A tyrosine near the start of the target's last helix lay at one end of a largely hydrophobic site on conjugal transfer protein TrbA from Anaerostipes hadrus. The binder was a three-helix minibinder of 83 residues. All structures and binding effects described here were predicted by a model, and none is an experimental finding.

Target sequence, possibly a single domain: MENPKNIGEILRVLRIAYDLSITDLSEKIRISKSYITEVEKGKKNPSYKILEKYQEGLNIPKDAFDYMLKRNSKRSISYQKMLLNMLKDVVSL

Starting binder: LEDLIKLIDKKIKELNEAPESPDPIIRMLKKDLIENLKENKKILEKAKKSKDPKIRERVRRKAKRSIIDAIMGQLHTLARVFN

In silico complex, binder last:
């Protein structure tokens, strides 16, 4: 079961890693700024179609996108967590 | 620059202290990430000696981007190899 706050946090980190404002992302994927804000705060659980818009708009291969959201990987959970935590920390500086 | 240098030191320590993965691909990725972090730290330490704050900020931004790109590349590799 996907945690909407965890998904939102990862999507926020990815947006910032690609150097995009909420406005930039909104224009790029045709989703309203308020919806993106709610998703990033974990107040909305994005549908599969919304997640496709993110994946395509950020130009991330589908398998890499699914992996970053922790949807299909069981084997590298420990190292994946270390990478995601490091990314969050670096992005915040 | 010191905030990023301190974060790099913390993360290298965390990577070195983590239990070794039985998977040789993950061990190789960890080694590669540590090398990237060490190289960026060396560049940041050199930039600390510059008196020009614009040079220091430019180097900080480039080091931050290099580290982000390395992490993103490894996440992509993990998805391709282990998915």
């Amino acid at each position: 079961m996907e945690n909407p706050k965890n998904i939102g946090e990862i999507l926020r980190v990815l947006r910032i890693a690609y150097d995009l404002s909420i406005t930039d992302l909104s224009e790029k994927i045709r989703i309203s700024k308020s919806y993106i804000t709610e998703v990033e705060k974990g107040k909305k659980n994005p549908s599969y179609k919304i997640l496709e818009k993110y994946q395509e708009g950020l130009n991330i291969p589908k398998d890499a996108f699914d992996y970053m959201l922790k949807r299909n990987s069981k084997r590298s959970i420990s190292y994946q967590k270390m990478l995601l935590n490091m990314l969050k920390d670096v992005v915040s500086l | 620059l010191e905030d990023l240098i301190k974060l790099i030191d913390k993360k290298i320590k965390e990577l070195n202290e983590a239990p070794e993965s039985p998977d040789p691909i993950i061990r190789m990725l960890k080694k590669d990430l540590i090398e990237n972090l060490k190289e960026n730290k060396k560049i940041l330490e050199k930039a600390k000696k510059s008196k020009d704050p614009k040079i220091r900020e430019r180097v900080r931004r480039k080091a931050k981007r290099s580290i982000i790109d390395a992490i993103m590349g490894q996440l992509h590799t993990l998805a391709r190899v282990f998915n």

That tyrosine, target Y79, met the binder's second and third helices, and the third also ran along target L83, M86, L87 and V90. Each step was compared with the baseline, the best design up to that point. Several substitutions came at once, so the explanations are inferences.

Step 1 introduced I26E, I68P and N83D, and the design ranked lower. The model could not place it reliably, so its contacts were unknown. Binder I68 had rested against target A17, L87, V90 and V91, and a proline there probably disturbed the third helix. E26 also put a charge where isoleucine had met target Y79.

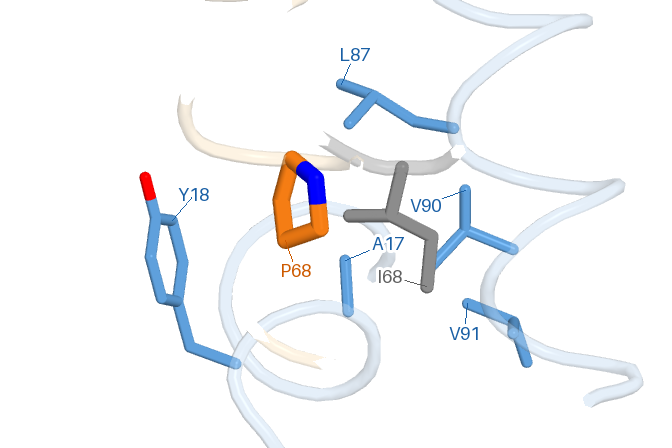
I68P with target A17, Y18, L87, V90 and V91; in close-ups the old side chain is gray, the new one orange and target residues blue. Each close-up shows one of several predicted models, with close polar atoms joined by dashes; the discussion ignores those that don't recur across predictions.

L29V, I68Y and H76W, in step 2, were predicted to weaken binding. Binder Y68 lost target V90, while W76 exchanged target P61 for I60 and M68. The larger rings may have displaced their neighbours, since binder M72 also left target Y18. Binder V29 kept the contact with target Y79.

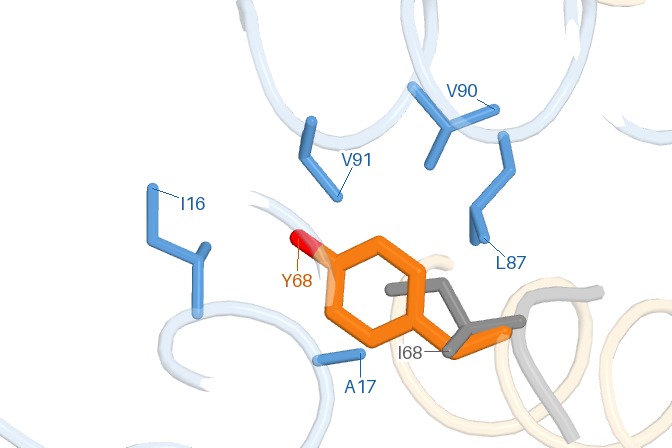
I68Y with target I16, A17, L87, V90 and V91.

With L29M, D69N and H76I in step 3, the modelled interface improved. Binder I76 kept target P61 and gave up A64, M29 only grazed target Y79, and position 69 stayed clear of the target. A compact nonpolar side chain may have suited the proline better than histidine did. Elsewhere, binder M72 gained target L87, although binder D23 lost its salt bridge to target R75. This design became the baseline.

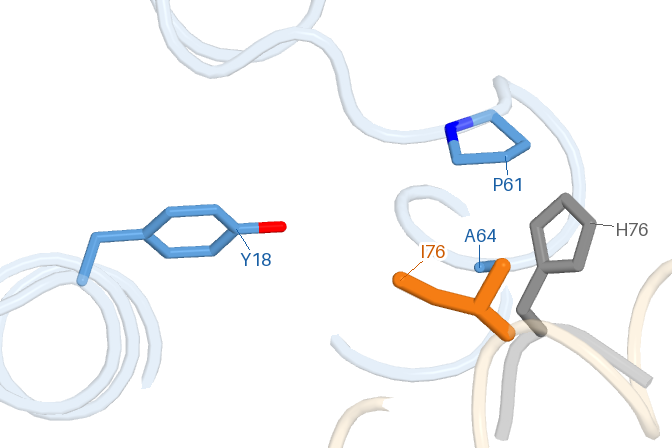
H76I with target Y18, P61 and A64.

Step 4 combined M29F, K64V and M72I and ranked lower. Binder M72 had reached target L14, A17, Y18, M68 and L87, whereas the shorter, branched isoleucine met only Y18. Binder V64 lost lysine's hydrogen bond to the backbone of target L93. These losses apparently outweighed the closer contact of binder F29 with target Y79.

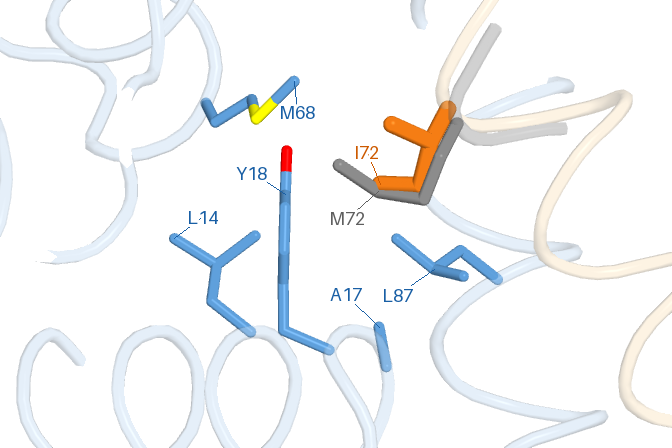
M72I with target L14, A17, Y18, M68 and L87.

The modelled interface deteriorated in step 5, with L37M, Q74L and F82D. Binder Q74 had hydrogen-bonded to target Y79; leucine could not, and lay against target L83 instead. Binder I26 and K30 lost Y79 too, suggesting that this end had loosened despite a new hydrogen bond from binder D82 to target Y67. Binder M37 made no lasting contact.

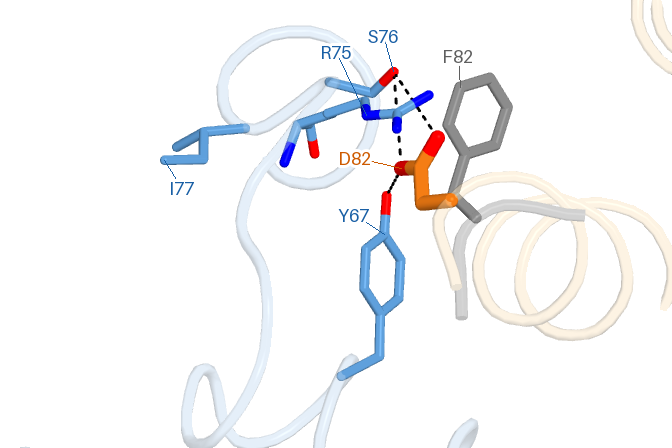
F82D with target Y67, R75, S76 and I77.

D32E, L33F and R61E followed in step 6 and were predicted to strengthen binding. Binder L33 had touched target M86, and phenylalanine reached L83 as well, plausibly covering more of this nonpolar surface. Positions 32 and 61 had no regular target contact before or after, though their changes may have contributed. All three substitutions entered the baseline.

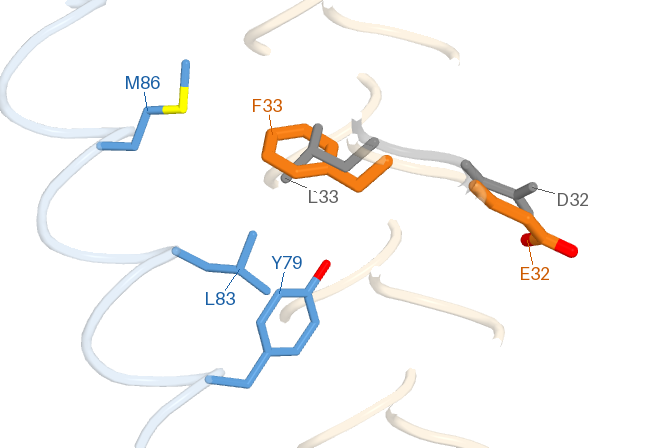
L33F and D32E with target Y79, L83 and M86.

In step 7, I67F, L75V and I76F ranked far lower. Shortening binder L75 to valine kept target M68 and L83 but lost L84. Binder F67 settled against target M86 and V90, and F76 spread from target P61 to I60 and A64. The added contacts did not compensate, perhaps because the rings shifted the helix.

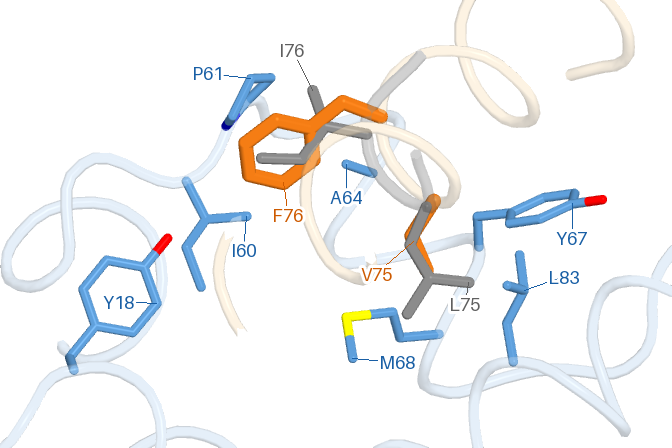
L75V and I76F with target Y18, I60, P61, A64, Y67, M68 and L83.

Step 8 brought M72Y, Q74Y and N83L, which were predicted to weaken binding greatly. No dependable binding arrangement emerged. A rigid tyrosine may not have fitted the pocket that binder M72 filled, and another replaced the glutamine bonded to target Y79. Binder N83 had been only at the fringe of the site.

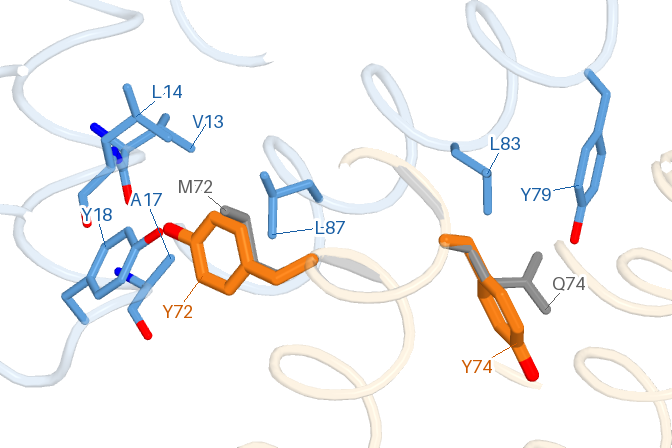
M72Y and Q74Y, laid onto the earlier design's pose, with target V13, L14, A17, Y18, Y79, L83 and L87.

The design carrying D3E, I12L and R80K, in step 9, ranked higher. Binder position 3 still only brushed target L93, position 80 likewise target P61, and position 12 stayed away from the target, so their own contacts did not explain the result. Indirectly, binder R60 gained a hydrogen bond to the backbone of target L93, and binder K64 gained contact with target V91 and L93. This became the baseline.

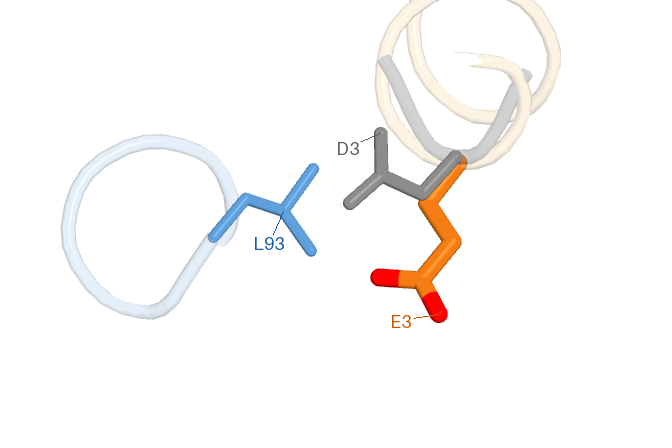
D3E with target L93.

R60W, I71W and Q74I made up step 10, and the modelled interface deteriorated sharply. The binder's position was too uncertain to assign contacts. Tryptophan was probably too bulky where binder I71 had met target L83, M86 and L87. The other substitutions removed the side chains that had hydrogen-bonded to target L93 and Y79.

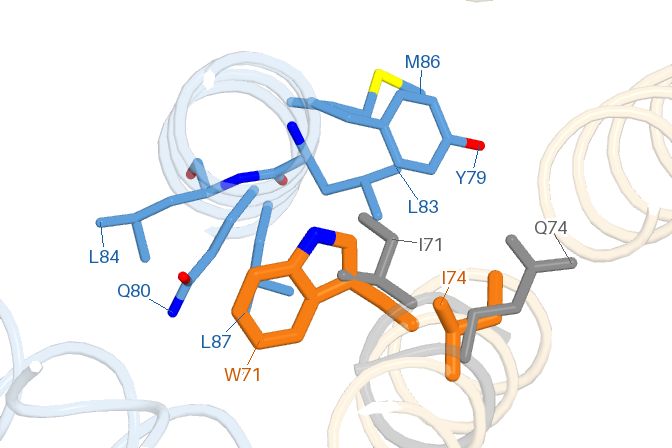
I71W and Q74I with target Y79, Q80, L83, L84, M86 and L87.

Step 11 tested K64R, I68M and L75F, and ranked much lower. Binder R64 hydrogen-bonded to the backbone of target V90, V91 and L93, and binder F75 added target Y67 and L84. However, methionine at binder position 68 lost target A17, and binder M72 lost target L87. The centre may have fitted less closely despite the gains around it.

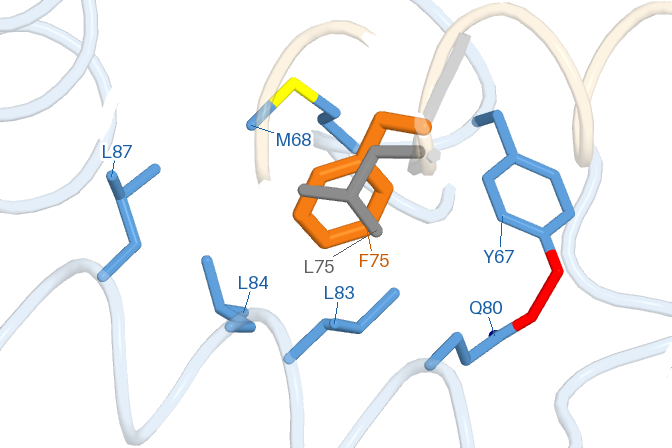
L75F with target Y67, M68, Q80, L83, L84 and L87.

A large loss of binding was predicted for K11Q, R65E and Q74E in step 12. Binder Q11 kept target M86 but lost the salt bridge to D89. Binder R65 had paired with target D19 and hydrogen-bonded to the backbone of target I16 and A17; glutamate did neither and was probably repelled by D19. Binder E74 retained the hydrogen bond to target Y79.

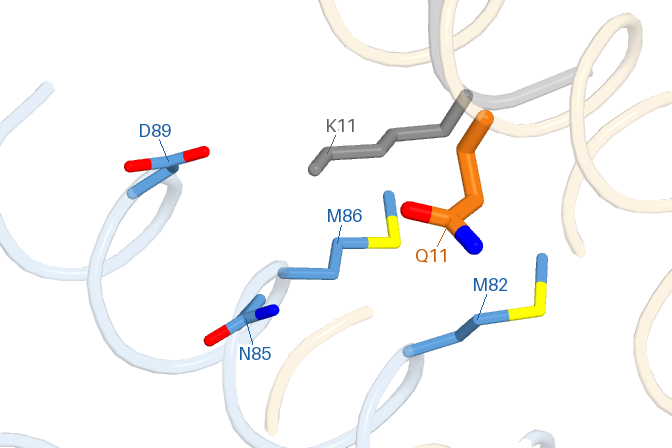
K11Q with target M82, N85, M86 and D89.

After L37I, I71M and M72L in step 13, the modelled interface was far poorer. Binder L72 kept target A17 and Y18 but lost L14, M68 and L87, again suggesting that methionine's reach mattered. Binder M71 traded target L83 for V90, while I37 still met target M86.

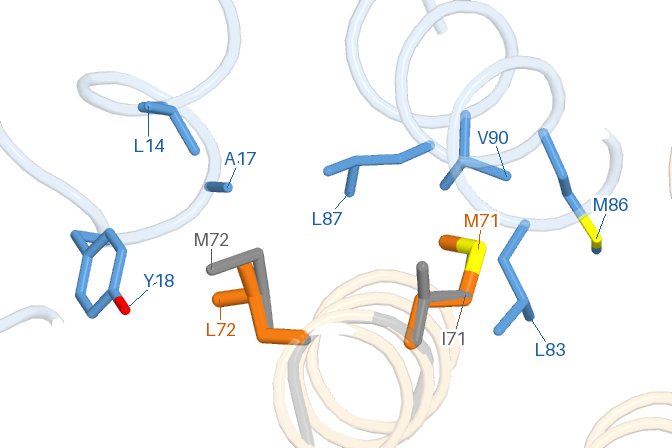
M72L and I71M with target L14, A17, Y18, L83, M86, L87 and V90.

R65Y, I71V and L78Y ranked far below the baseline in step 14. Binder Y65 still touched target D19 but, being uncharged, formed no salt bridge. Binder Y78 left target Y79 for I77. V71 kept isoleucine's partners, yet binder F33 and L37 lost target M86 and binder I68 lost target L87, consistent with a looser core.

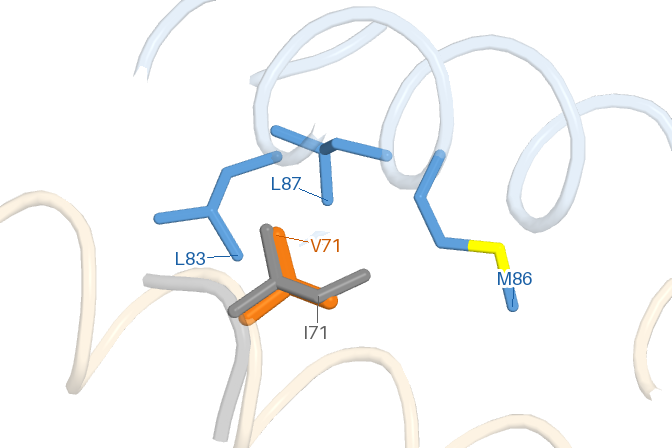
I71V with target L83, M86 and L87.

Step 15, with E3D, F33L and I76Y, was predicted to weaken binding substantially. Returning binder position 33 to leucine gave up target L83. Binder Y76 hydrogen-bonded to target Y18 and added I60 and A64, but, like the earlier large rings there, came in a lower-ranked design. Binder D3 remained peripheral, while R60 lost its bond to target L93.

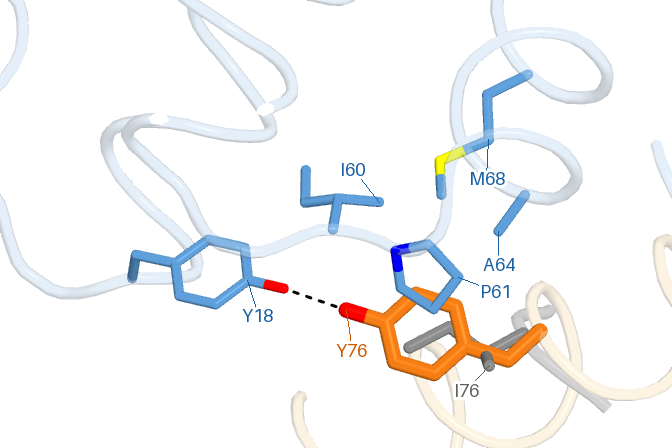
I76Y with target Y18, I60, P61, A64 and M68.

With K64L, I67F and I71V in step 16, the modelled interface deteriorated markedly. Binder L64 still touched target V90 and L93 but could not donate lysine's hydrogen bond, and the bond from binder R60 disappeared too. Binder F67 again met target M86 and V90. V71 kept its partners, but, as in step 14, binder I68 lost target L87.

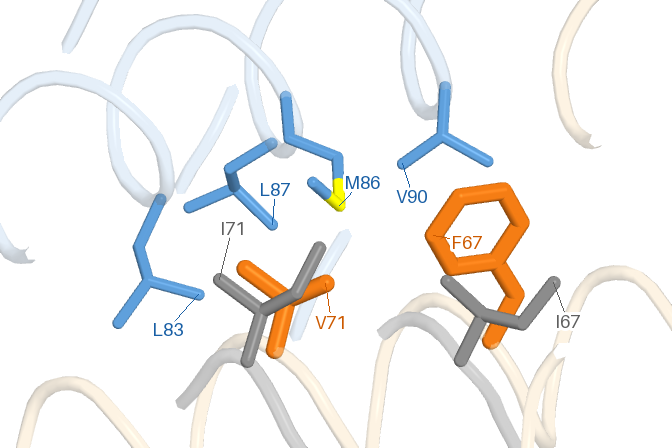
I71V and I67F with target L83, M86, L87 and V90.

Step 17 introduced E3P, L7I and I68V and ranked much lower. Binder I7 added target M86, but the smaller V68 no longer reached target V90. Binder P3 remained marginal and may have altered the start of the first helix. Binder R60 and K64 both lost contacts around target L93, suggesting a weaker hold on that end.

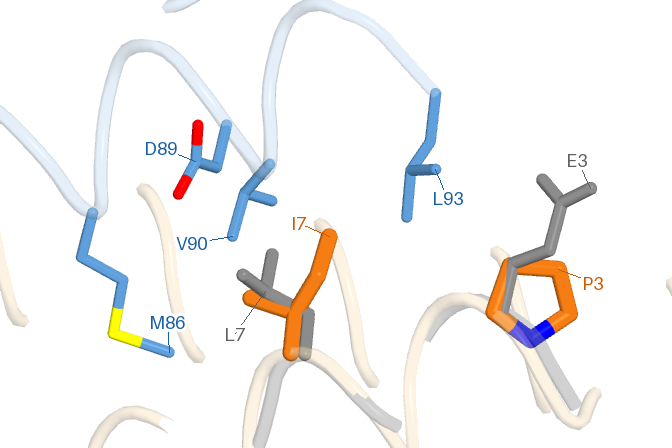
L7I and E3P with target M86, D89, V90 and L93.

M29L, R65E and I71L, in step 18, were predicted to weaken binding considerably. Binder E65 again lost arginine's links to target I16, A17 and D19. Binder L71 touched the same residues as isoleucine, but its different branching may have nudged binder M72, which lost target L87. Binder L29 gained a backbone hydrogen bond to target Y79.

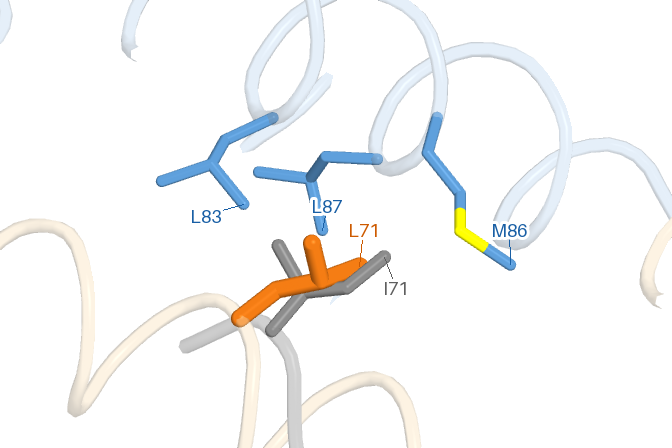
I71L with target L83, M86 and L87.

The best design overall came from step 9. It carried D3E, I12L, L29M, D32E, L33F, R61E, D69N, H76I and R80K, ranked far higher than the start, and had a confidently modelled interface.

Final binder: LEELIKLIDKKLKELNEAPESPDPIIRMMKKEFIENLKENKKILEKAKKSKDPKIRERVREKAKRSIINAIMGQLITLAKVFN

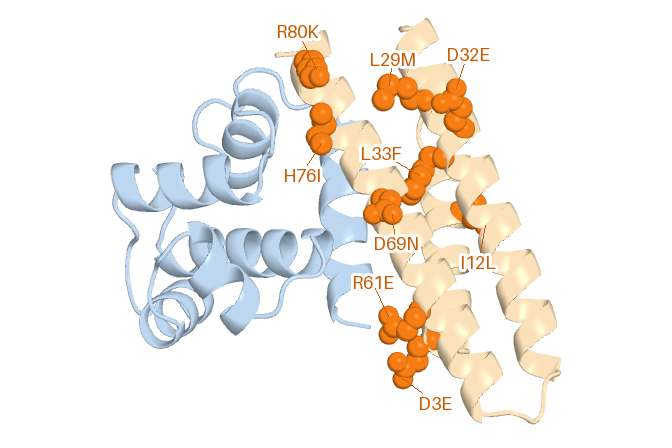
The whole final complex, with the target pale blue, the binder pale orange and side chains that differ from the start as orange spheres.

The predictions favored a closely fitted aliphatic core on the binder's third helix: I68 against target A17, L87 and V90, I71 against target L83, M86 and L87, and L75 against target M68 and L83. A long, flexible methionine at binder position 72 reached the most of the pocket around target L14 and Y18. Beside this core, the preferred designs had binder F33 over target L83 and M86, and a compact I76 beside target P61.

Around the edge, they favored positive side chains and hydrogen-bond donors: binder K11 for target D89, R65 for target D19, R60 and K64 for the backbone of target L93, and Q74 for target Y79. Although no substitution was tested alone, the predictions argued against proline in the third helix, an acid at binder position 65, nonpolar replacements at 64 and 74, shortened core side chains, and large aromatic rings at 67, 68, 71, 72, 75 or 76, even where those rings touched more of the target.